The target was the anaerobic ribonucleoside-triphosphate reductase-activating protein. Its binding site consisted mostly of loops, with a few strand residues and a little helix alongside.

Target sequence: MKYGQIRKYDVANGPGIRTTFFISGCDRNCKNCFNRDYMDFNYGKTWNDESLKEVLSYLKLKEVEGLTILGGEPFESPEGLYDALVQIREETDKSIRIYSGFKFEVLNNFRLSRKILELIDVLVDGEFVEDLKDLKLKFRGSSNQRIIDVKKSLKYNNVILLDGYN

The binder was a 76-residue miniprotein that met this site with an N-terminal loop and its first two helices.

Starting sequence: GEPIPVPGADPEDIKVNIFFLLAMAERAKAEGDTKEQAEALEAIQLHYALIQELFPNFLSPAEKAEIERRIERLKQ

Backbone model:
């Protein structure tokens, strides 16, 4: 699993101050994607124990509300993503948010993707669609995307949107 | 580094948290924590550039002047 960047203090990709991890690689080939540089699976650095220690050290800071994962397509590196999230959850209960071009319904039907969903709090799902772009949307790029309360959605086996964000 | 694309950034939240980061950096400076001061300042400058690029008229002239003055003081 490769990542382009770890940002200690991010205020643009979720509520509050968050640590952000930008995973590399995407097969979706979205036109006008905000994350075009991350389409290459070989872009950036290899995720390893030093990367994990860095992220964990930031998540211990009282000023950091949580972790956001985006970049390319996180669910196209599912084994590396799952292994990282298991280790992170051993050390923190802080909010974890993932952006994905895949819909919750699709991810919930695949065993490894569902296991990843069980370790996070918020999923922003859906492809970015240029014709539906709206700069007034909070924490999503186009109106087709959904901000999903993952724990409730798994509990009720139905998409439940996060209050106050859709 | 390059500006990072941000899907659906909220300019009001970015502004609020730039001021929170400014307070964090100023506290770190007062405590002599030069590493934290530098890291917070880097985040401030990145997001100040981002909000101006994506929402060029969102910050008032007074807000821009205050943020820039505090950034300059943090570089000293």
């Amino acid at each position: 699993m490769k990542y382009g960047q770890i940002r200690k203090y991010d205020v643009a990709n979720g509520p509050g101050i968050r640590t952000t991890f930008f995973i590399s690689g995407c097969d979706r080939n979205c036109k006008n994607c905000f994350n075009r540089d991350y389409m290459d699976f070989n872009y950036g650095k290899t995720w390893n124990d030093e990367s994990l220690k860095e992220v964990l050290s930031y998540l211990k800071l009282k000023e950091v509300e949580g972790l956001t994962i985006l970049g390319g397509e996180p669910f196209e590196s599912p084994e590396g993503l799952y292994d990282a999230l298991v280790q992170i959850r051993e050390e923190t209960d802080k909010s974890i948010r993932i952006y994905s071009g895949f819909k919750f319904e699709v991810l919930n039907n695949f065993r490894l993707s569902r296991k990843i969903l069980e370790l996070i709090d918020v999923l922003v799902d859906g492809e970015f669609v240029e014709d539906l772009k709206d700069l007034k949307l909070k924490f999503r790029g186009s109106s087709n995307q959904r901000i999903i309360d993952v724990k409730k959605s798994l509990k009720y086996n139905n998409v439940i949107l996060l209050d106050g964000y859709n | 580094g390059e500006p990072i694309p941000v899907p659906g950034a909220d300019p009001e939240d970015i502004k609020v948290n730039i001021f929170f980061l400014l307070a964090m950096a100023e506290r770190a400076k007062a405590e002599g924590d030069t590493k934290e001061q530098a890291e917070a300042l880097e985040a401030i400058q990145l997001h100040y550039a981002l909000i101006q690029e994506l929402f060029p008229n969102f910050l008032s002239p007074a807000e821009k002047a205050e943020i820039e003055r505090r950034i300059e003081r943090l570089k000293q």

All structures and binding effects here came from computation rather than measurement. Each candidate carried substitutions in the binder and was compared with the current lead, the best design up to that point.

The first candidate, p.His47Ile, replaced a helix 2 histidine that lay against target Asp10 and Val11 and hydrogen-bonded to the latter's backbone. Predicted binding weakened relative to the starting design. No reliable pose emerged, but losing both the ring and its polar atoms was a plausible cause.

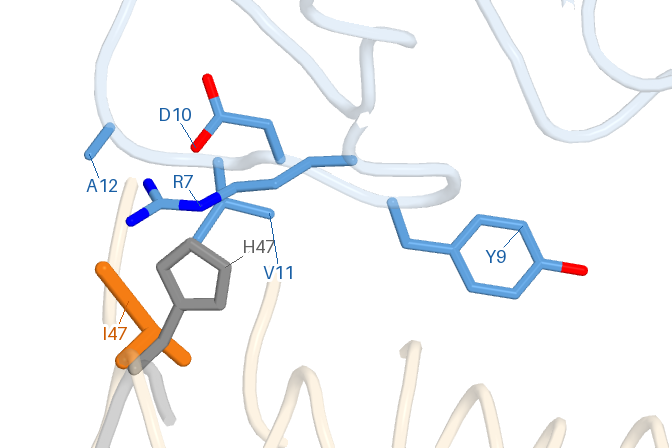
Binder p.His47Ile, with the old side chain gray, the new one orange, and target Arg7, Tyr9, Asp10, Val11 and Ala12 blue. These views use one predicted model apiece and draw its polar contacts as dashes; the text follows the consensus of the predictions, so the two can differ.

Also on helix 2, p.Glu39Trp removed a glutamate that formed a salt bridge with target Lys8. The computed outcome was negative for binding. The binder could not be placed with confidence, though a neutral tryptophan would be unable to keep that charge pair.

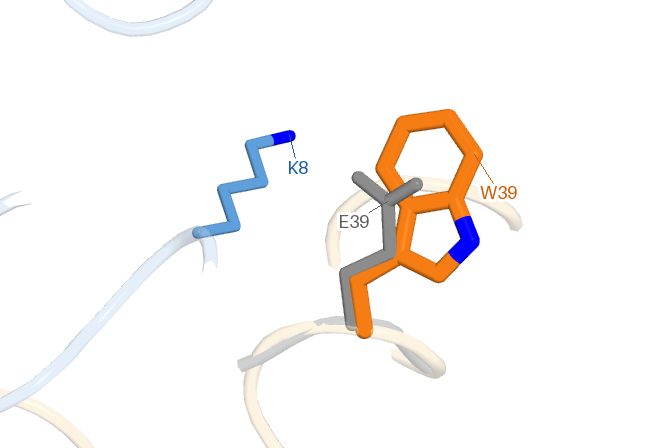
Binder p.Glu39Trp, laid onto the earlier design's pose, beside target Lys8.

On helix 1, p.Asp13Asn changed an aspartate that rested on target Phe139. It was predicted to yield a far tighter binder and became the current lead. The asparagine kept that contact, added target Pro15, and hydrogen-bonded to the backbones of target Val11, Gly14 and Gly16. Binder Pro5 also gained contacts, while binder Gly8 and Leu46 lost some. An amide can donate hydrogen bonds where a carboxylate cannot, which probably suited this target loop.

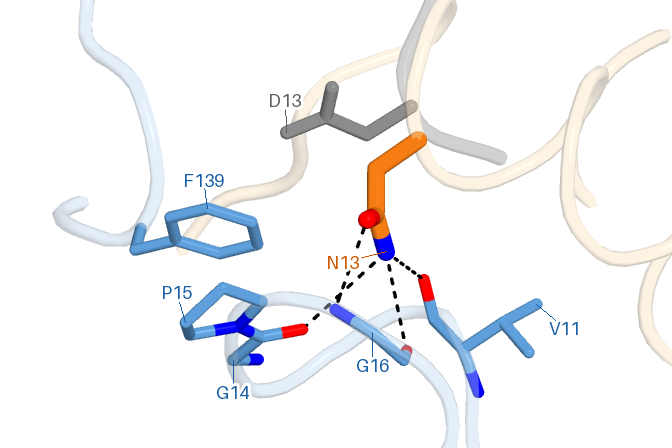
Binder p.Asp13Asn among target Val11, Gly14, Pro15, Gly16 and Phe139.

Next came p.Gly8Leu/p.Ile14Phe/p.Phe55Ile. Binder Ile14, on helix 1, touched target Val11, while the loop residues Gly8 and Phe55 only grazed the target, near its Ala12 and Leu135 respectively. Modelled binding weakened sharply relative to the current lead. The new phenylalanine reached target Ala12, but hydrogen bonds from binder Pro5 to target Asn13 and from binder Asn13 to target Val11 disappeared. Added bulk may have shifted the fit, though no single substitution could be blamed.

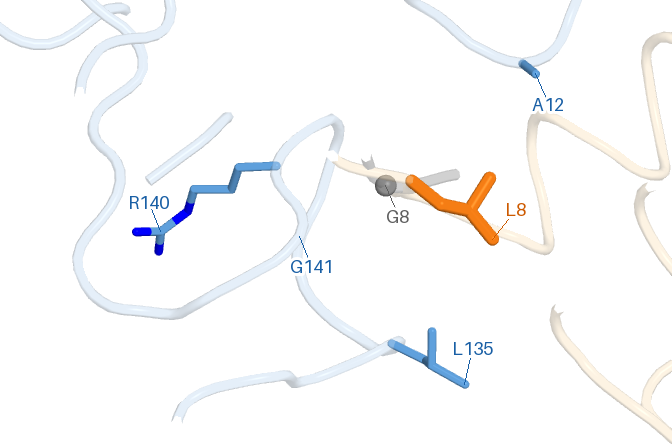
Binder p.Gly8Leu with target Ala12, Leu135, Arg140 and Gly141.

The candidate p.Gly8Glu/p.Ile14Trp/p.Leu46Gln changed the same glycine and isoleucine, plus a helix 2 leucine that brushed target Arg7. Computed against the current lead, it was strongly negative for binding. With three changes and no dependable pose, the cause stayed unresolved.

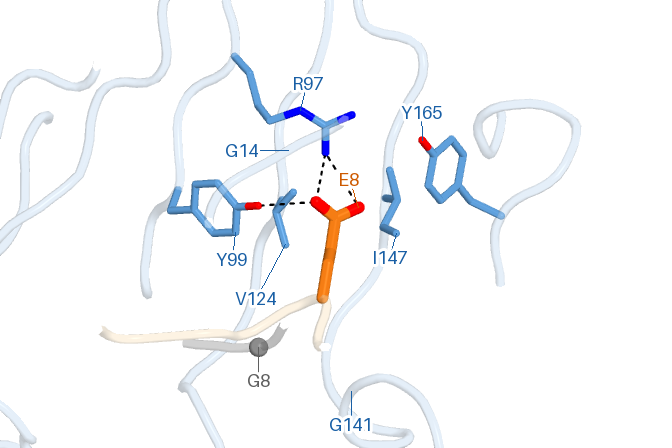
Binder p.Gly8Glu with target residues including Gly14, Arg97, Tyr99 and Gly141.

In p.Pro7Gly/p.Leu46Asp/p.Arg73Glu, that leucine changed alongside a loop proline, which sat against target Leu70 and Tyr99, and a helix 3 arginine with no lasting target contact. The set yielded a tighter predicted binder and was carried forward. Binder Asp46 formed a salt bridge with target Arg7, as binder Glu42 lost its own. Binder Gly7 gave up the proline's packing, kept its backbone hydrogen bond to target Gly141 and added one to target Asn13, while binder Glu73 found no partner. The new polar contacts may have helped, but the gain belonged to the set.

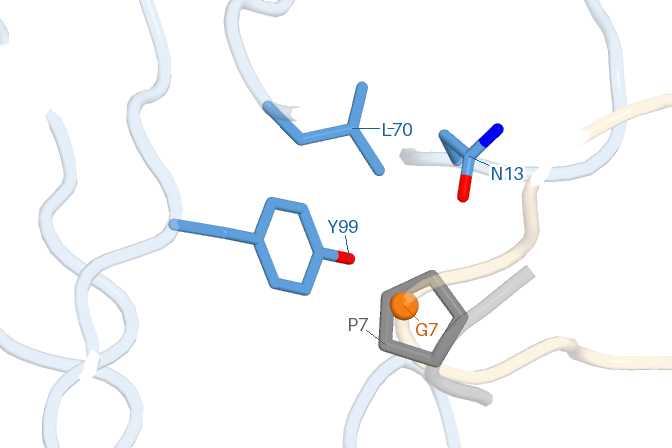
Binder p.Pro7Gly near target Asn13, Leu70 and Tyr99.

The substitution p.Asn13Trp replaced the asparagine bonded to the backbones of target Val11, Gly14 and Gly16. Predicted binding fell far below that of the current lead. Tryptophan retained only the contact with target Phe139, much like the original aspartate, suggesting that this position depended on a compact amide able to reach the target backbone.

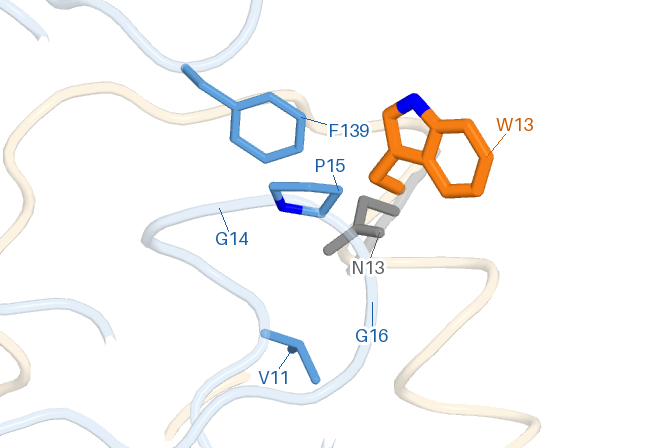
Binder p.Asn13Trp among target Val11, Gly14, Pro15, Gly16 and Phe139.

On helix 3, p.Pro61Glu exchanged a proline that made no consistent contact with the target. The computed outcome was flat, and the current lead stayed. The glutamate did not engage the target either, which likely explained the tie.

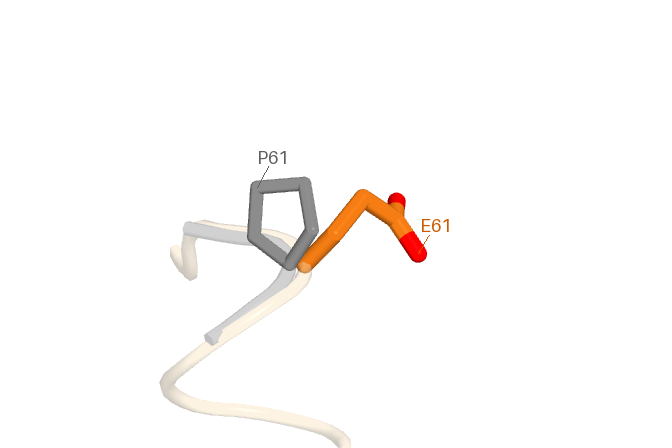
Binder p.Pro61Glu, with no target residue close enough to be drawn.

With p.Ile14Leu, the isoleucine against target Val11 gave way to its isomer. This was predicted to yield a much looser binder. Leucine touched both target Val11 and Ala12, while binder Glu39 lost its packing against target Lys8. Those contacts hardly explained so large a drop, although isoleucine's branching close to the backbone may have mattered to the fit.

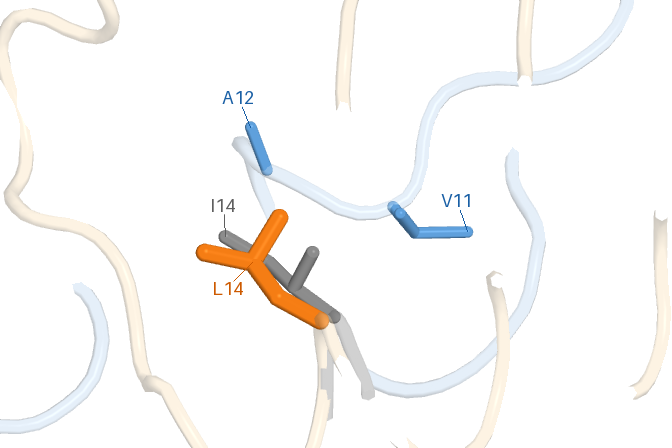
Binder p.Ile14Leu beside target Val11 and Ala12.

Further along helix 1, p.Phe20Arg replaced a ring lying against target Ile17 and Glu63. Modelled binding improved, making this the current lead. Arginine kept only the contact with target Ile17. A positive charge near the acidic target Glu63 may have been favorable, but the new residue showed no salt bridge to confirm it.

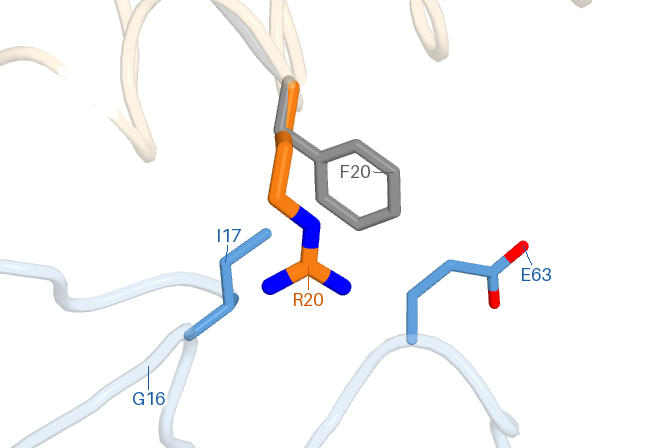
Binder p.Phe20Arg near target Gly16, Ile17 and Glu63.

On helix 2, p.Ala40Gln lengthened a side chain that scarcely reached target Tyr9. Computed against the current lead, it was flat for binding and was not kept. Glutamine packed against the tyrosine and hydrogen-bonded to it, but binder Glu36 and Ala43 lost their packing there, so gains and losses perhaps cancelled.

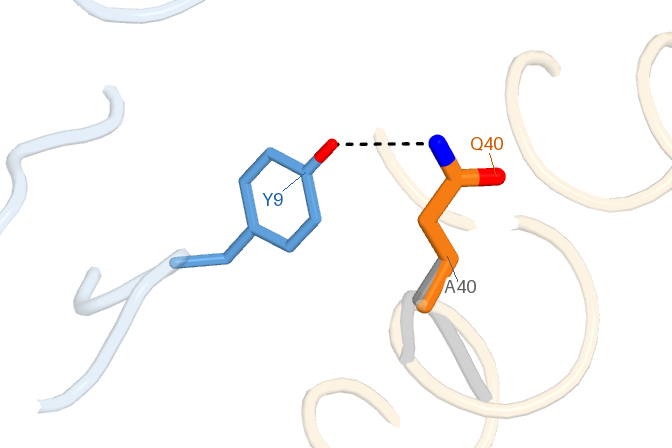
Binder p.Ala40Gln beside target Tyr9.

The candidate p.Glu2Tyr/p.His47Phe/p.Phe55Ile altered a loop glutamate touching target Gln5, the histidine bonded to target Val11, and a phenylalanine now resting on target Leu135. It yielded a looser predicted binder. Binder Tyr2 lay against target Arg7 instead, binder Pro3 lost its hydrogen bond to target Gln5, and binder Ile55 held no stable contact. Binder Phe47 covered target Asp10, Val11 and Ala12 without a hydrogen bond. Any of these losses could have contributed.

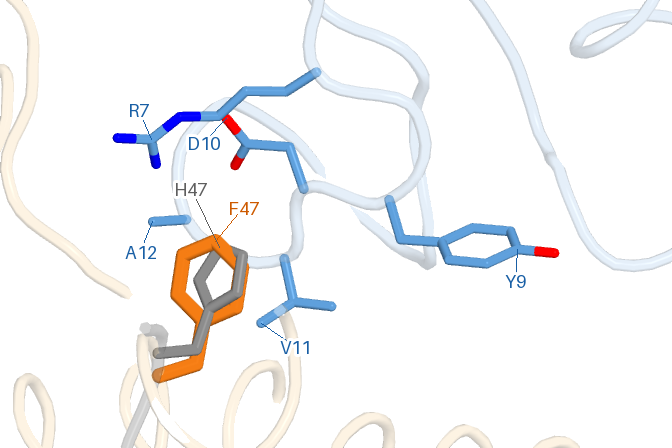
Binder p.His47Phe with target Arg7, Tyr9, Asp10, Val11 and Ala12.

The single substitution p.His47Tyr changed the same histidine over target Asp10 and Val11. Predicted binding was essentially unchanged, so histidine stayed. Tyrosine hydrogen-bonded to target Arg7 and Asp10 and packed across them, Val11 and Ala12. Together with the isoleucine and phenylalanine candidates, this suggested a preference for a ring that could also form a hydrogen bond.

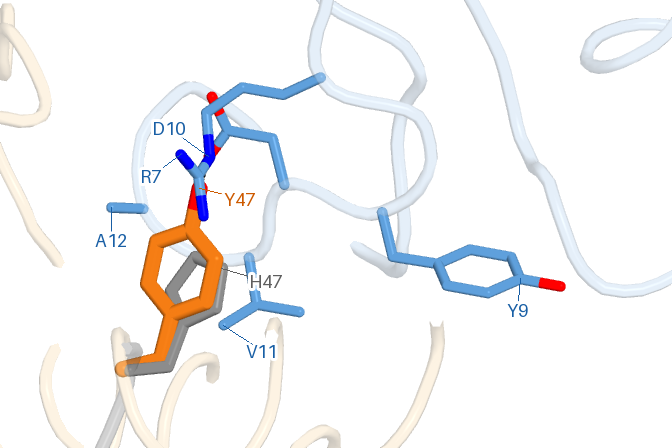
Binder p.His47Tyr with target Arg7, Tyr9, Asp10, Val11 and Ala12.

In p.Ala40Leu, the alanine at the edge of target Tyr9 became a larger hydrophobic residue. The computed outcome was flat, and alanine remained. Leucine met the tyrosine while binder Ala43 lost it, so, like glutamine, it seemed to trade one contact for another.

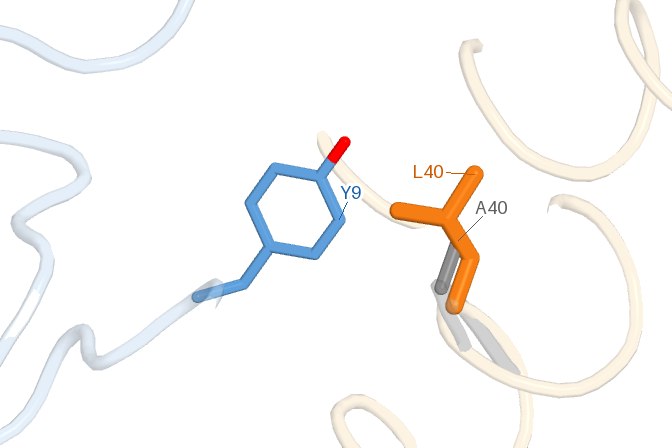
Binder p.Ala40Leu beside target Tyr9.

Back on helix 1, p.Leu21Phe enlarged a leucine nestled against target Tyr9 and Ile17. It was predicted to yield a looser binder. The ring kept both contacts and added target Val11, but binder Asn17 lost touch with target Gly16, hinting that the extra volume disturbed neighboring packing.

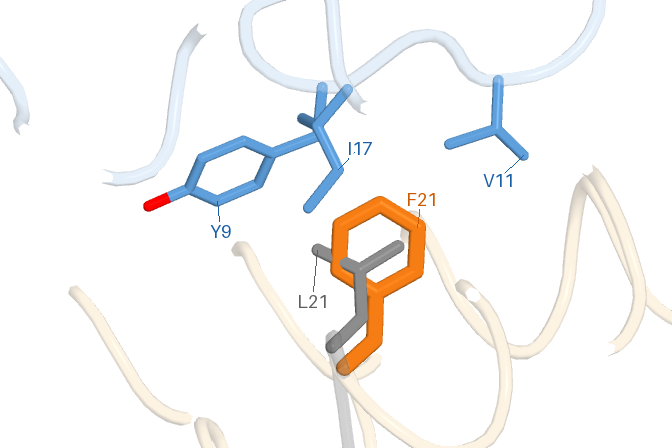
Binder p.Leu21Phe among target Tyr9, Val11 and Ile17.

In the N-terminal loop, p.Gly7His replaced the glycine whose backbone bonded to target Asn13 and Gly141. Modelled binding was about unchanged, and glycine was retained. Histidine packed against target Phe34, Leu70 and Tyr99, kept the bond to target Asn13, and bonded to the backbone of target Arg140 in place of Gly141. Side-chain packing here apparently offered little net benefit.

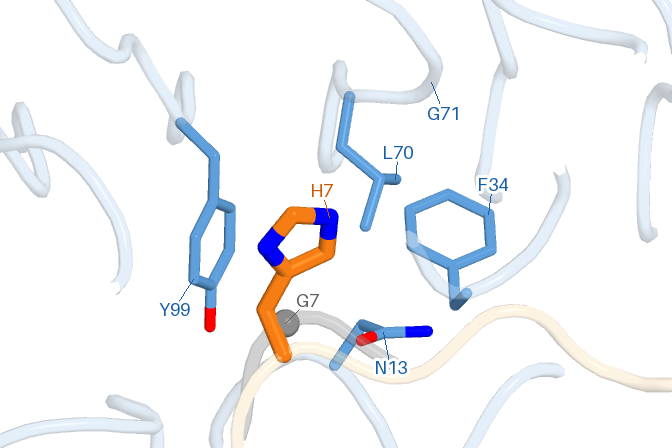
Binder p.Gly7His near target Asn13, Phe34, Leu70, Gly71 and Tyr99.

The best design overall carried p.Pro7Gly/p.Asp13Asn/p.Phe20Arg/p.Leu46Asp/p.Arg73Glu. Its predicted binding ranked far above that of the start, and its interface was modelled with confidence.

Final sequence: GEPIPVGGADPENIKVNIFRLLAMAERAKAEGDTKEQAEALEAIQDHYALIQELFPNFLSPAEKAEIERRIEELKQ

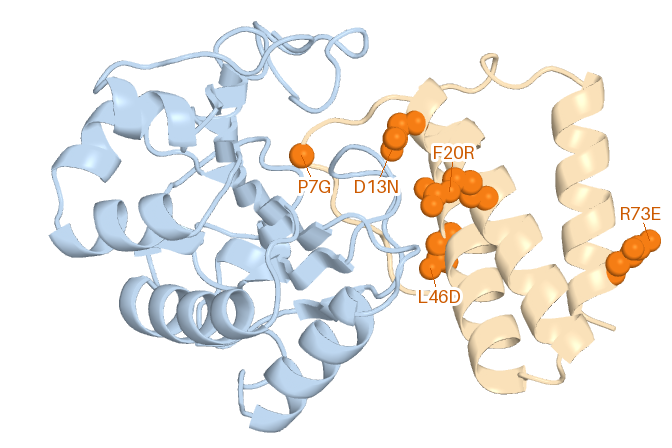
The whole final complex, with the target pale blue, the binder pale orange and the side chains that differ from the start as orange spheres.

For this target, the predictions favored a helix 1 with asparagine at binder position 13 to hydrogen-bond to the target's loop backbone, isoleucine at 14 against target Val11, and leucine at 21 against target Tyr9 and Ile17. Arginine was preferred to phenylalanine at 20. On helix 2, they favored glutamate at 39 facing target Lys8 and a hydrogen-bonding ring, histidine or tyrosine, at 47. Aspartate at 46 paired with target Arg7, though its support came only from a combined substitution.

The binder's N-terminal loop supplied backbone hydrogen bonds, with glycine and histidine about equal at 7, and positions 40 and 61 tolerated the changes tried. The predictions argued against aspartate or tryptophan at 13, even a conservative leucine at 14, phenylalanine at 21, tryptophan at 39 and a nonpolar side chain at 47. Overall, they favored well-matched polar groups and side-chain shapes over added bulk.